The starting design was a helical minibinder of 91 residues, modelled against a UspA domain protein from Actinomycetes.

Target sequence: MQRVEIDGGVAVGVDSSASSVRALIMAAEEAKRRQTVLHVVRAWSMRTAPRPEECPPGTVPSTDQYQQAVIADTQRIVNSKLGAEPAVPVELHIVHSPSPQALLSASRGADLLVVGHRGRGGFAGLMLGSVAEQVVRHAACPVLVVRPNI

Starting binder sequence: MKLKDILKETNLSDEIIDYFVDEFDFLKKEIVETGKLTKDNLKSIYELVKSMYIEAFKDKDKDDPKPKKLFKKLLYFVLKELKKILKKKKK

Modelled complex:
């Protein structure tokens, strides 16, 4: 199980959900204000990751194939939302791990951890998603939870 | 016996155990639905078992004999499950 090890900067959790995209944008602005690096953390599982396009039907992709697919997907999200030349240095941390574990690992070295209030399966307008709740309870650094625009 | 029961013998949190169980169940489901077992499938399964072992024992005292016994138990369980899948696909 992979860990995220960073030394300073603003970390953000991304899972392609709308709330994680808002979190990405806010984290980039915060990194710009702090004049520091933005660490994009994407945790994945075989169940939730985009299937590698080059993997034939009837096979299970390798972990390397999943990793490359998730890297490409995450890079596309970052380029789409922050542009090809973002105002701050951006580092991608693509890890085969549960989301809470990856984000808590990042929090031990980050100056700030930014997360959306919900992930992909959350109920609209009801409560914090399980990842955000665990991060708020256990992170080793300050946490910014990004809510929807009201 | 289920994979979850084997993993509960470790110091892993329930969240990490559930993650490994879900990953293994997904691998099994894909093999059953696609009807194929490739070299890459075997590598992914081995890497999953190895990851379970490393995570369970990364901070263990190196004099503790339990890690070797549990790894063999995990590997045997996974191989037994794969044999069941392949046996059902023989026809």
């Amino acid at each position: 199980m992979q860990r995220v090890e960073i030394d300073g900067g603003v970390a953000v959790g991304v899972d392609s959900s709308a709330s994680s995209v808002r979190a990405l944008i806010m984290a980039a602005e915060e990194a710009k204000r702090r004049q520091t690096v933005l660490h994009v953390v994407r945790a994945w599982s075989m169940r939730t990751a985009p299937r590698p396009e080059e993997c034939p039907p009837g096979t299970v992709p390798s972990t390397d194939q999943y990793q490359q697919a998730v890297i490409a997907d995450t890079q596309r999200i970052v380029n789409s939302k922050l542009g090809a030349e973002p105002a701050v240095p951006v580092e991608l941390h693509i890890v085969h791990s549960p989301s809470p574990q990856a984000l808590l690992s990042a929090s031990r070295g980050a100056d700030l951890l930014v997360v959306g209030h919900r992930g992909r399966g959350g109920f609209a307008g009801l409560m914090l998603g399980s990842v955000a709740e665990q991060v708020v309870r256990h992170a080793a650094c300050p946490v910014l939870v990004v809510r929807p625009n009201i | 016996m289920k994979l979850k029961d084997i993993l509960k013998e470790t110091n892993l949190s329930d969240e990490i155990i559930d993650y490994f169980v879900d990953e293994f169940d997904f691998l099994k489901k894909e093999i059953v639905e696609t009807g194929k077992l490739t070299k890459d499938n075997l590598k992914s399964i081995y890497e999953l078992v190895k990851s379970m072992y490393i995570e369970a024992f990364k901070d263990k005292d190196k004099d503790d004999p339990k890690p070797k016994k549990l790894f063999k138990k995990l590997l045997y369980f996974v191989l037994k499950e794969l044999k069941k899948i392949l046996k059902k696909k023989k026809k």

All structures and binding outcomes described here were computed, and none was measured.

The binder met a surface made mostly of target loops with its second and third helices. On helix 2, Ile16, Tyr19 and Phe20 gathered around target Met1, with Tyr19 also reaching target His96, Ser97 and Pro98. Binder Glu23 hydrogen-bonded to target His96 and the Met46 backbone, while binder Phe26 and Leu27 rested against that methionine. On helix 3, Asn41 engaged target Val60, Glu47 hydrogen-bonded to target Thr63, and Glu55 formed a salt bridge with target Arg3.

## Variant 1

Glu47His + Lys84Glu improved predicted target engagement over the starting design, and both swaps were kept. On helix 3, His47 only grazed target Thr63, to which the glutamate had hydrogen-bonded. Position 84, on helix 4, had no lasting target contact before or after. The contacts did not explain the gain.

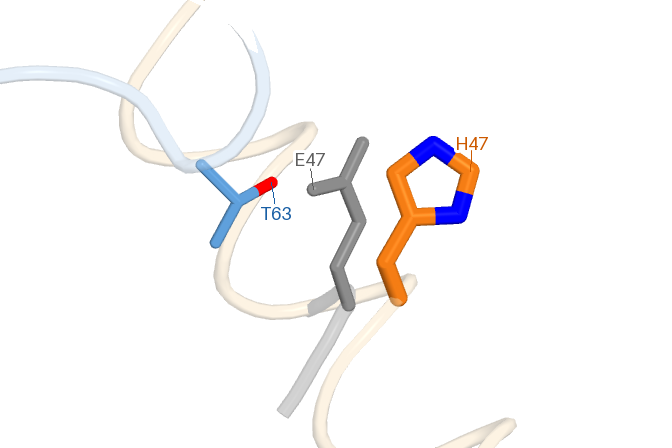
Glu47His beside target Thr63, with the old side chain in gray, the new one in orange and the target in blue. In every panel, a dashed line is a polar contact in that particular model; the text goes by what most predictions agree on, which may be fewer bonds.

## Variant 2

Following Glu23Ile + Glu55Gln, the complex showed severely impaired predicted binding, and the pair was dropped. The binder could not be placed reliably. An isoleucine side chain cannot reproduce the hydrogen bonds from Glu23 to target His96 and the Met46 backbone, and glutamine lacks the charge that paired Glu55 with target Arg3. Either loss may have contributed.

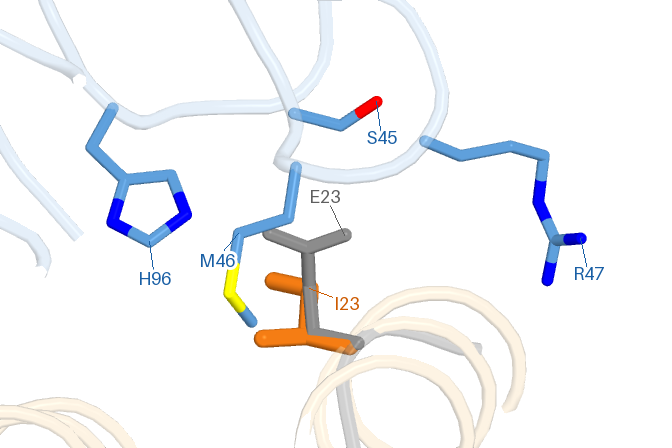
Glu23Ile, overlaid on the earlier design's pose, with target Ser45, Met46, Arg47 and His96.

## Variant 3

Tyr19Phe + His47Gln was examined next. Predicted binding was enhanced, and both swaps were carried forward. In the preceding best design, Tyr19 had hydrogen-bonded to the backbone of target Trp44 and Ser97. Without the hydroxyl, Phe19 still lay against target Ser45, Ser97 and Pro98, and added Met1 and His96. Binder Gln47 restored a hydrogen bond to target Thr63. The tyrosine hydroxyl thus appeared dispensable, although the gain could have come from either swap.

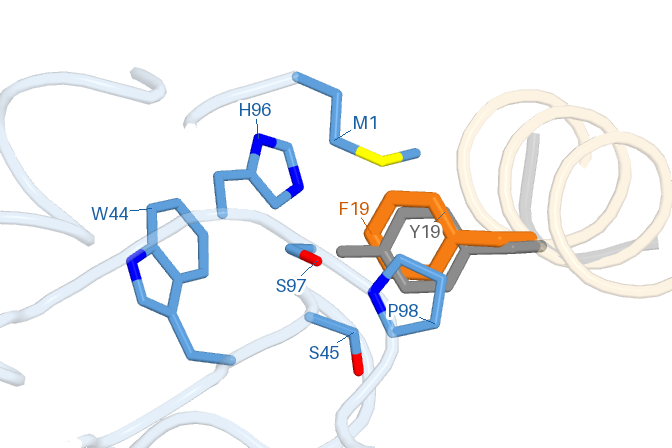
Tyr19Phe among target Met1, Trp44, Ser45, His96, Ser97 and Pro98.

## Variant 4

The Ile85Ala variant was predicted to bind more avidly than the best design so far, and replaced it. Neither residue at this helix 4 position made steady contact with the target. Elsewhere, binder Ile31 reached target Val60, and binder Glu55 hydrogen-bonded to target Gln101. A bond to the target Thr63 backbone passed from binder Ser44 to Gln47. The benefit was presumably indirect, perhaps through a shift in how the helices sat together.

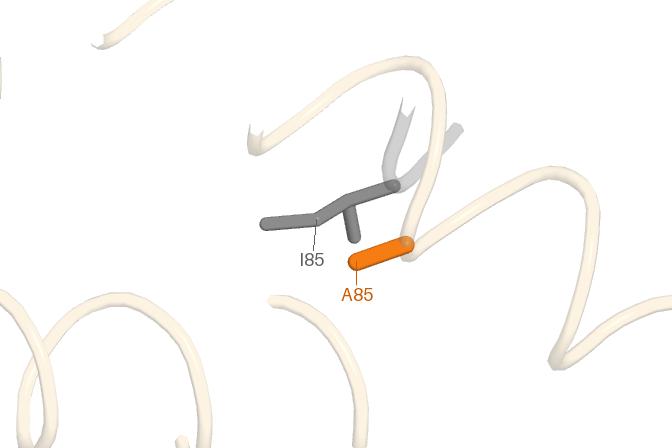
Ile85Ala, with no target residue near enough to be drawn.

## Variant 5

Carrying Phe20Val + Asn41Tyr, the binder was expected to attach less firmly, and the pair was not kept. On helix 2, the smaller Val20 scarcely reached target Met1, which the phenylalanine had covered. On helix 3, Tyr41 lay against target Val60 as the asparagine had. Binder Ile31 lost target Val60 and binder Gln47 lost contacts with target Thr63, and these losses apparently outweighed gains that included binder Glu15 meeting target Pro98 and Pro100.

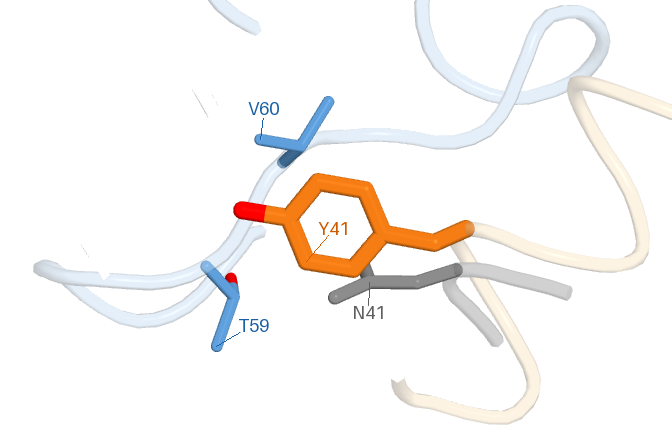
Asn41Tyr beside target Thr59 and Val60.

## Variant 6

The predicted effect of Phe19Val + Glu55Thr on affinity was strongly detrimental, and the best design so far stood. No dependable binding arrangement emerged. Phe19 had spanned target Met1, Ser45 and His96 through Pro98, probably too broad a patch for valine. The short threonine may also have failed to reach target Met1 and Gln101, the hydrogen-bond partners of Glu55.

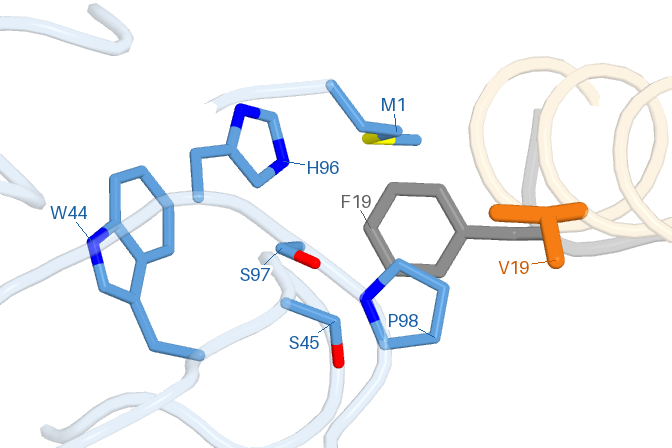
Phe19Val with target Met1, Trp44, Ser45 and His96 through Pro98.

## Variant 7

Phe19Val + Glu30Leu sharply reduced predicted engagement and was discarded. The binder's placement was again uncertain. On helix 2, Glu30 had rested on target Val60, a nonpolar contact that leucine could in principle supply. Removal of the ring at position 19, shared with the previous variant, was therefore the likelier cause, though it was not tested alone.

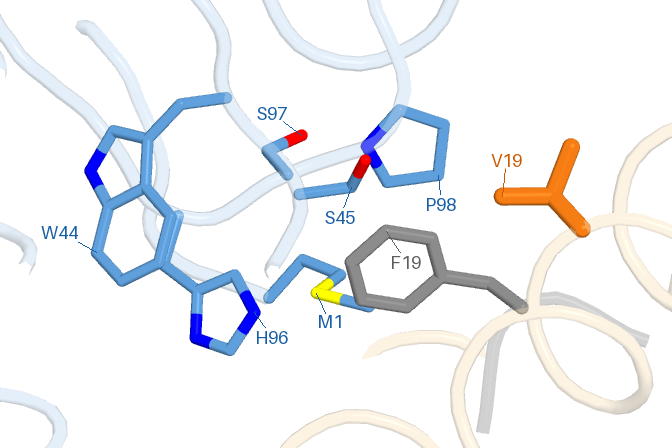
Phe19Val facing target His96, Ser97 and Pro98, with Met1, Trp44 and Ser45 also drawn.

## Variant 8

Following Phe19Glu + Thr34Ile, modelled binding was greatly impaired, and neither swap was retained. The model gave no trustworthy contacts. Glutamate put a charge where the Phe19 ring had nestled against the target, and shielding that charge from water would probably be costly. The part played by position 34, where the helix 2 threonine had touched target Thr59, could not be separated.

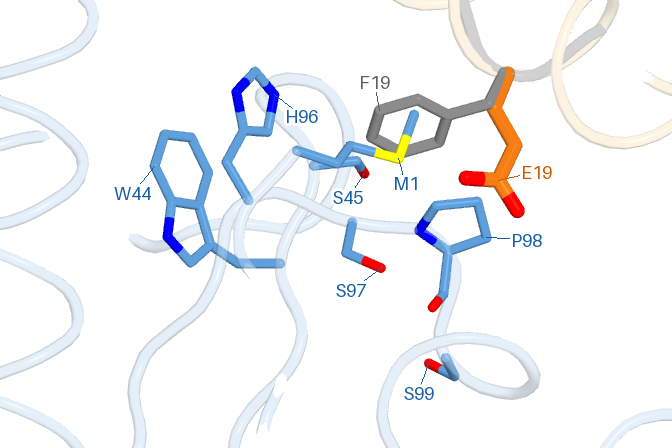
Phe19Glu, superimposed on the earlier design's pose, with target Met1, Trp44, Ser45 and His96 through Ser99.

## Variant 9

When Glu30Asn + Ile31Lys was examined, predicted binding was diminished, and the pair was set aside. Both helix 2 positions had leaned on target Val60. Asn30 kept that contact, but Lys31 hardly made it, consistent with a charged side chain being a poorer partner for valine. Binder Asn41 also traded its packing on target Val60 for a backbone hydrogen bond, amid other rearranged bonds along helix 3.

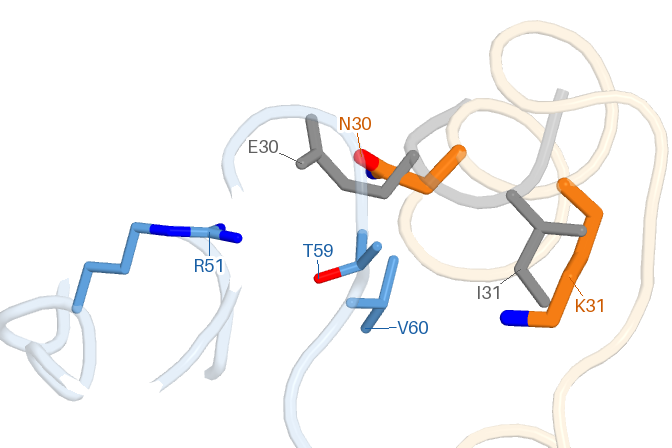
Glu30Asn + Ile31Lys near target Arg51, Thr59 and Val60.

## Variant 10

The Phe19Met + Glu23Met variant was predicted to bind far less avidly than the best design so far, and was rejected. It found no well-defined position on the target. Methionine offers neither the flat ring of Phe19 nor the carboxylate through which Glu23 bonded to target Met46 and His96. Hydrophobic character alone seemed insufficient for this part of helix 2.

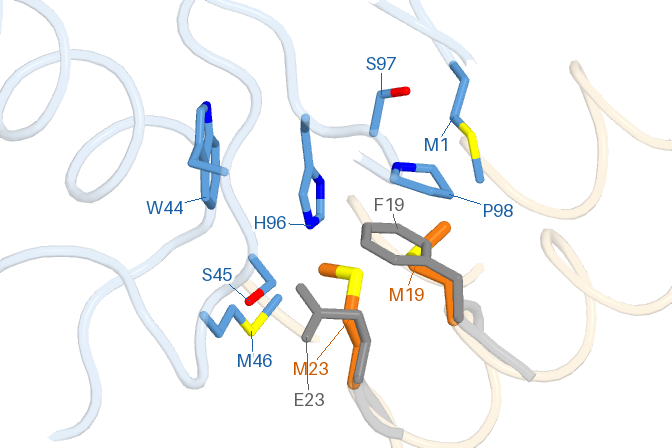
Phe19Met + Glu23Met, laid over the earlier design's pose, with target Met1, Trp44 through Met46 and His96 through Pro98.

## Variant 11

Carrying Ser44Val + Gln47Ser, the binder was expected to attach more firmly, and it became the best design so far. On helix 3, Val44 only skimmed the target loop around Pro61, much as serine had. Ser47 gave up the glutamine's hydrogen bonds to target Thr63 and Asp64, so the local contacts did not account for the gain. The binder may have settled differently: its Glu15 met target Pro98 and Pro100 and its Glu55 paired with target Arg3, while its Glu30 and Ile31 left target Val60.

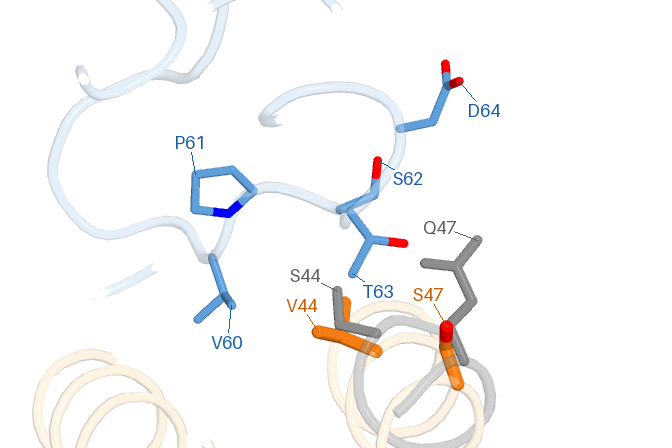
Ser44Val + Gln47Ser along target Val60 through Asp64.

## Variant 12

The computed effect of Leu27Met + Val44Ser on affinity was beneficial, and both swaps were adopted. On helix 2, Met27 kept the leucine's contact with target Met46 and extended to Val60. The restored binder Ser44 now fitted against target Val60 and Ser62 and hydrogen-bonded to their backbone, which a valine side chain cannot do. Binder Glu30 and Ile31 also returned to target Val60. The longer nonpolar chain and the small hydroxyl both plausibly suited this loop, but neither was isolated.

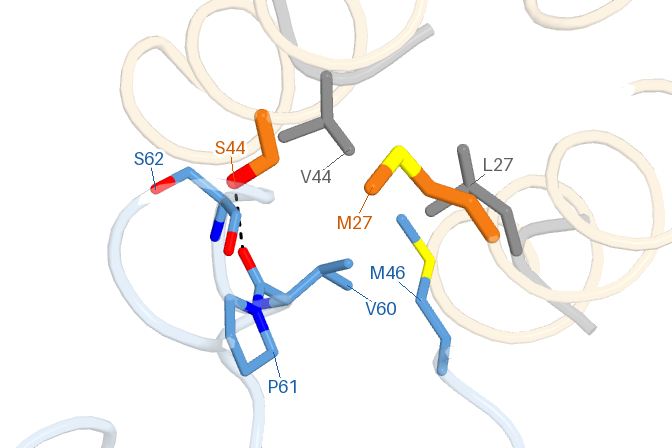
Leu27Met + Val44Ser with target Met46, Val60, Pro61 and Ser62.

## Variant 13

Glu23Tyr + Phe26Asp greatly reduced predicted engagement and was not carried forward. No reliable complex was obtained. Bulky tyrosine probably could not preserve the hydrogen bonds of Glu23, and aspartate removed the helix 2 ring that had covered target Met46 and Arg47. Any attraction between the new acid and that arginine evidently did not compensate.

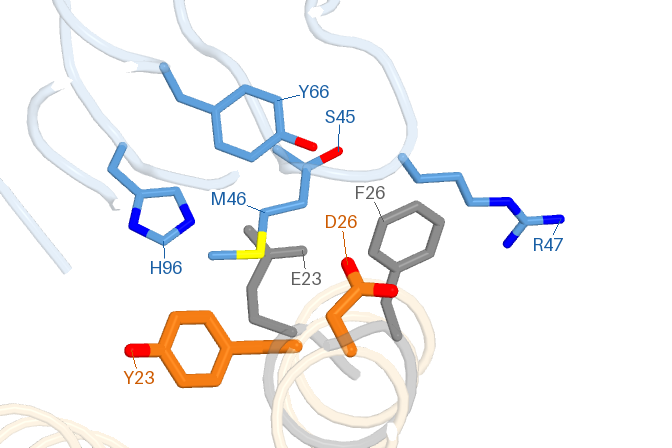
Glu23Tyr + Phe26Asp among target Ser45, Met46, Arg47, Tyr66 and His96.

## Variant 14

Following Ile16Thr + Ser47Gln, the complex showed much weaker predicted binding, and the pair was dropped. On helix 2, Ile16 had lain against target Met1, Pro98 and Gln101, whereas Thr16 offered only a hydrogen bond to Gln101. Binder Gln47 still bonded to target Thr63, but no longer to its backbone. Binder Met27 and Ser44 both lost target Val60, with Ser44 gaining a bond to the target Thr63 backbone, which suggested a disturbed fit along that loop.

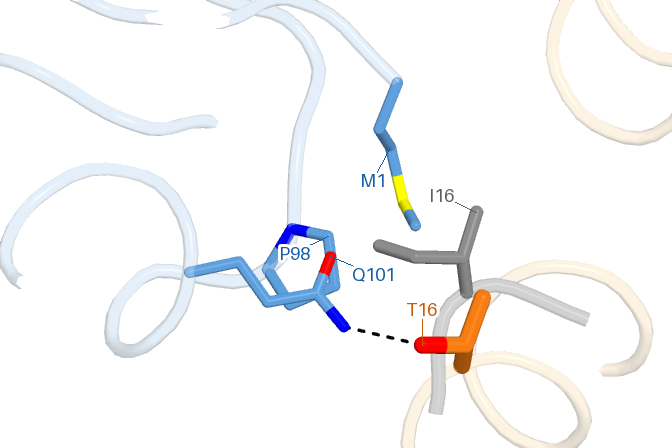
Ile16Thr beside target Met1, Pro98 and Gln101.

## Variant 15

When Ile16Thr + Thr38Ser was examined, predicted binding was essentially unaffected, and the best design so far stayed in place. Here Thr16 kept contact with target Met1 while hydrogen-bonding to Gln101. Binder loop position 38 had no persistent target contact either way, and binder Asp59 lost its salt bridge to target Arg3. This tolerance of Thr16 implicated Ser47Gln, or its combination with Thr16, in the previous decline. Because Gln47 had featured in an earlier gain, its effect probably depended on the surrounding residues.

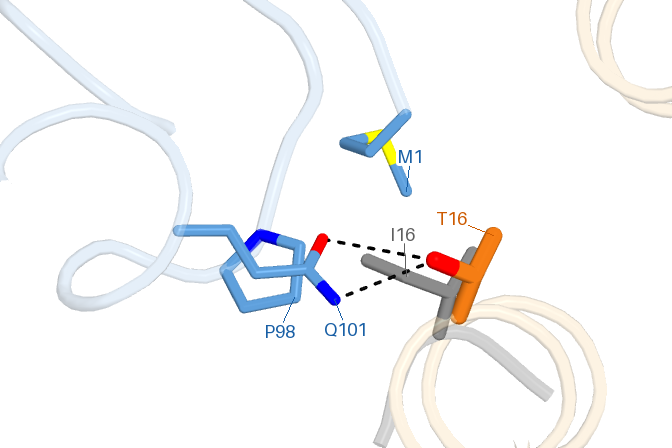
Ile16Thr with target Met1, Pro98 and Gln101 drawn around it.

## The resulting design

Variant 12 was the best overall, with far better predicted binding than the start and a confidently modelled interface. Its net swaps were Tyr19Phe + Leu27Met + Glu47Ser + Lys84Glu + Ile85Ala, position 44 having returned to serine.

Final binder sequence: MKLKDILKETNLSDEIIDFFVDEFDFMKKEIVETGKLTKDNLKSIYSLVKSMYIEAFKDKDKDDPKPKKLFKKLLYFVLKELKEALKKKKK

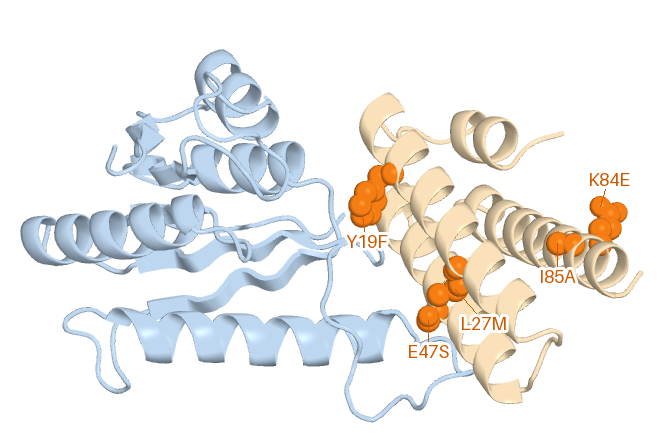
The whole final complex, with the target in pale blue, the binder in pale orange and the side chains that differ from the start as orange spheres.

## What the predictions favored

The predictions favored an interface built around helix 2 of the binder. Its Phe19 supplied an aromatic ring for target Ser45 and His96 through Pro98, and its Glu23 supplied a carboxylate for target His96 and the Met46 backbone. Nonpolar binder residues surrounded them: Ile16 toward target Met1 and Pro98, Phe26 over target Met46 and Arg47, and Met27 and Ile31 against target Val60. On helix 3, the favored combination placed small hydrogen-bonding serines at 44 and 47 along the target loop from Val60 to Thr63. Acidic binder residues Glu55 and Asp59 engaged the target's N-terminus, and alanine at binder position 85 helped from outside the interface.

The clearest things to avoid were a nonaromatic residue at binder position 19 and replacement of Glu23. Every such variant fared far worse in prediction, although each carried a second swap. More tentatively, the predictions disfavored shrinking binder Phe20, putting a charge at binder position 26 or 31, and lengthening Ser47 to glutamine once Met27 and Ser44 had settled against the target loop.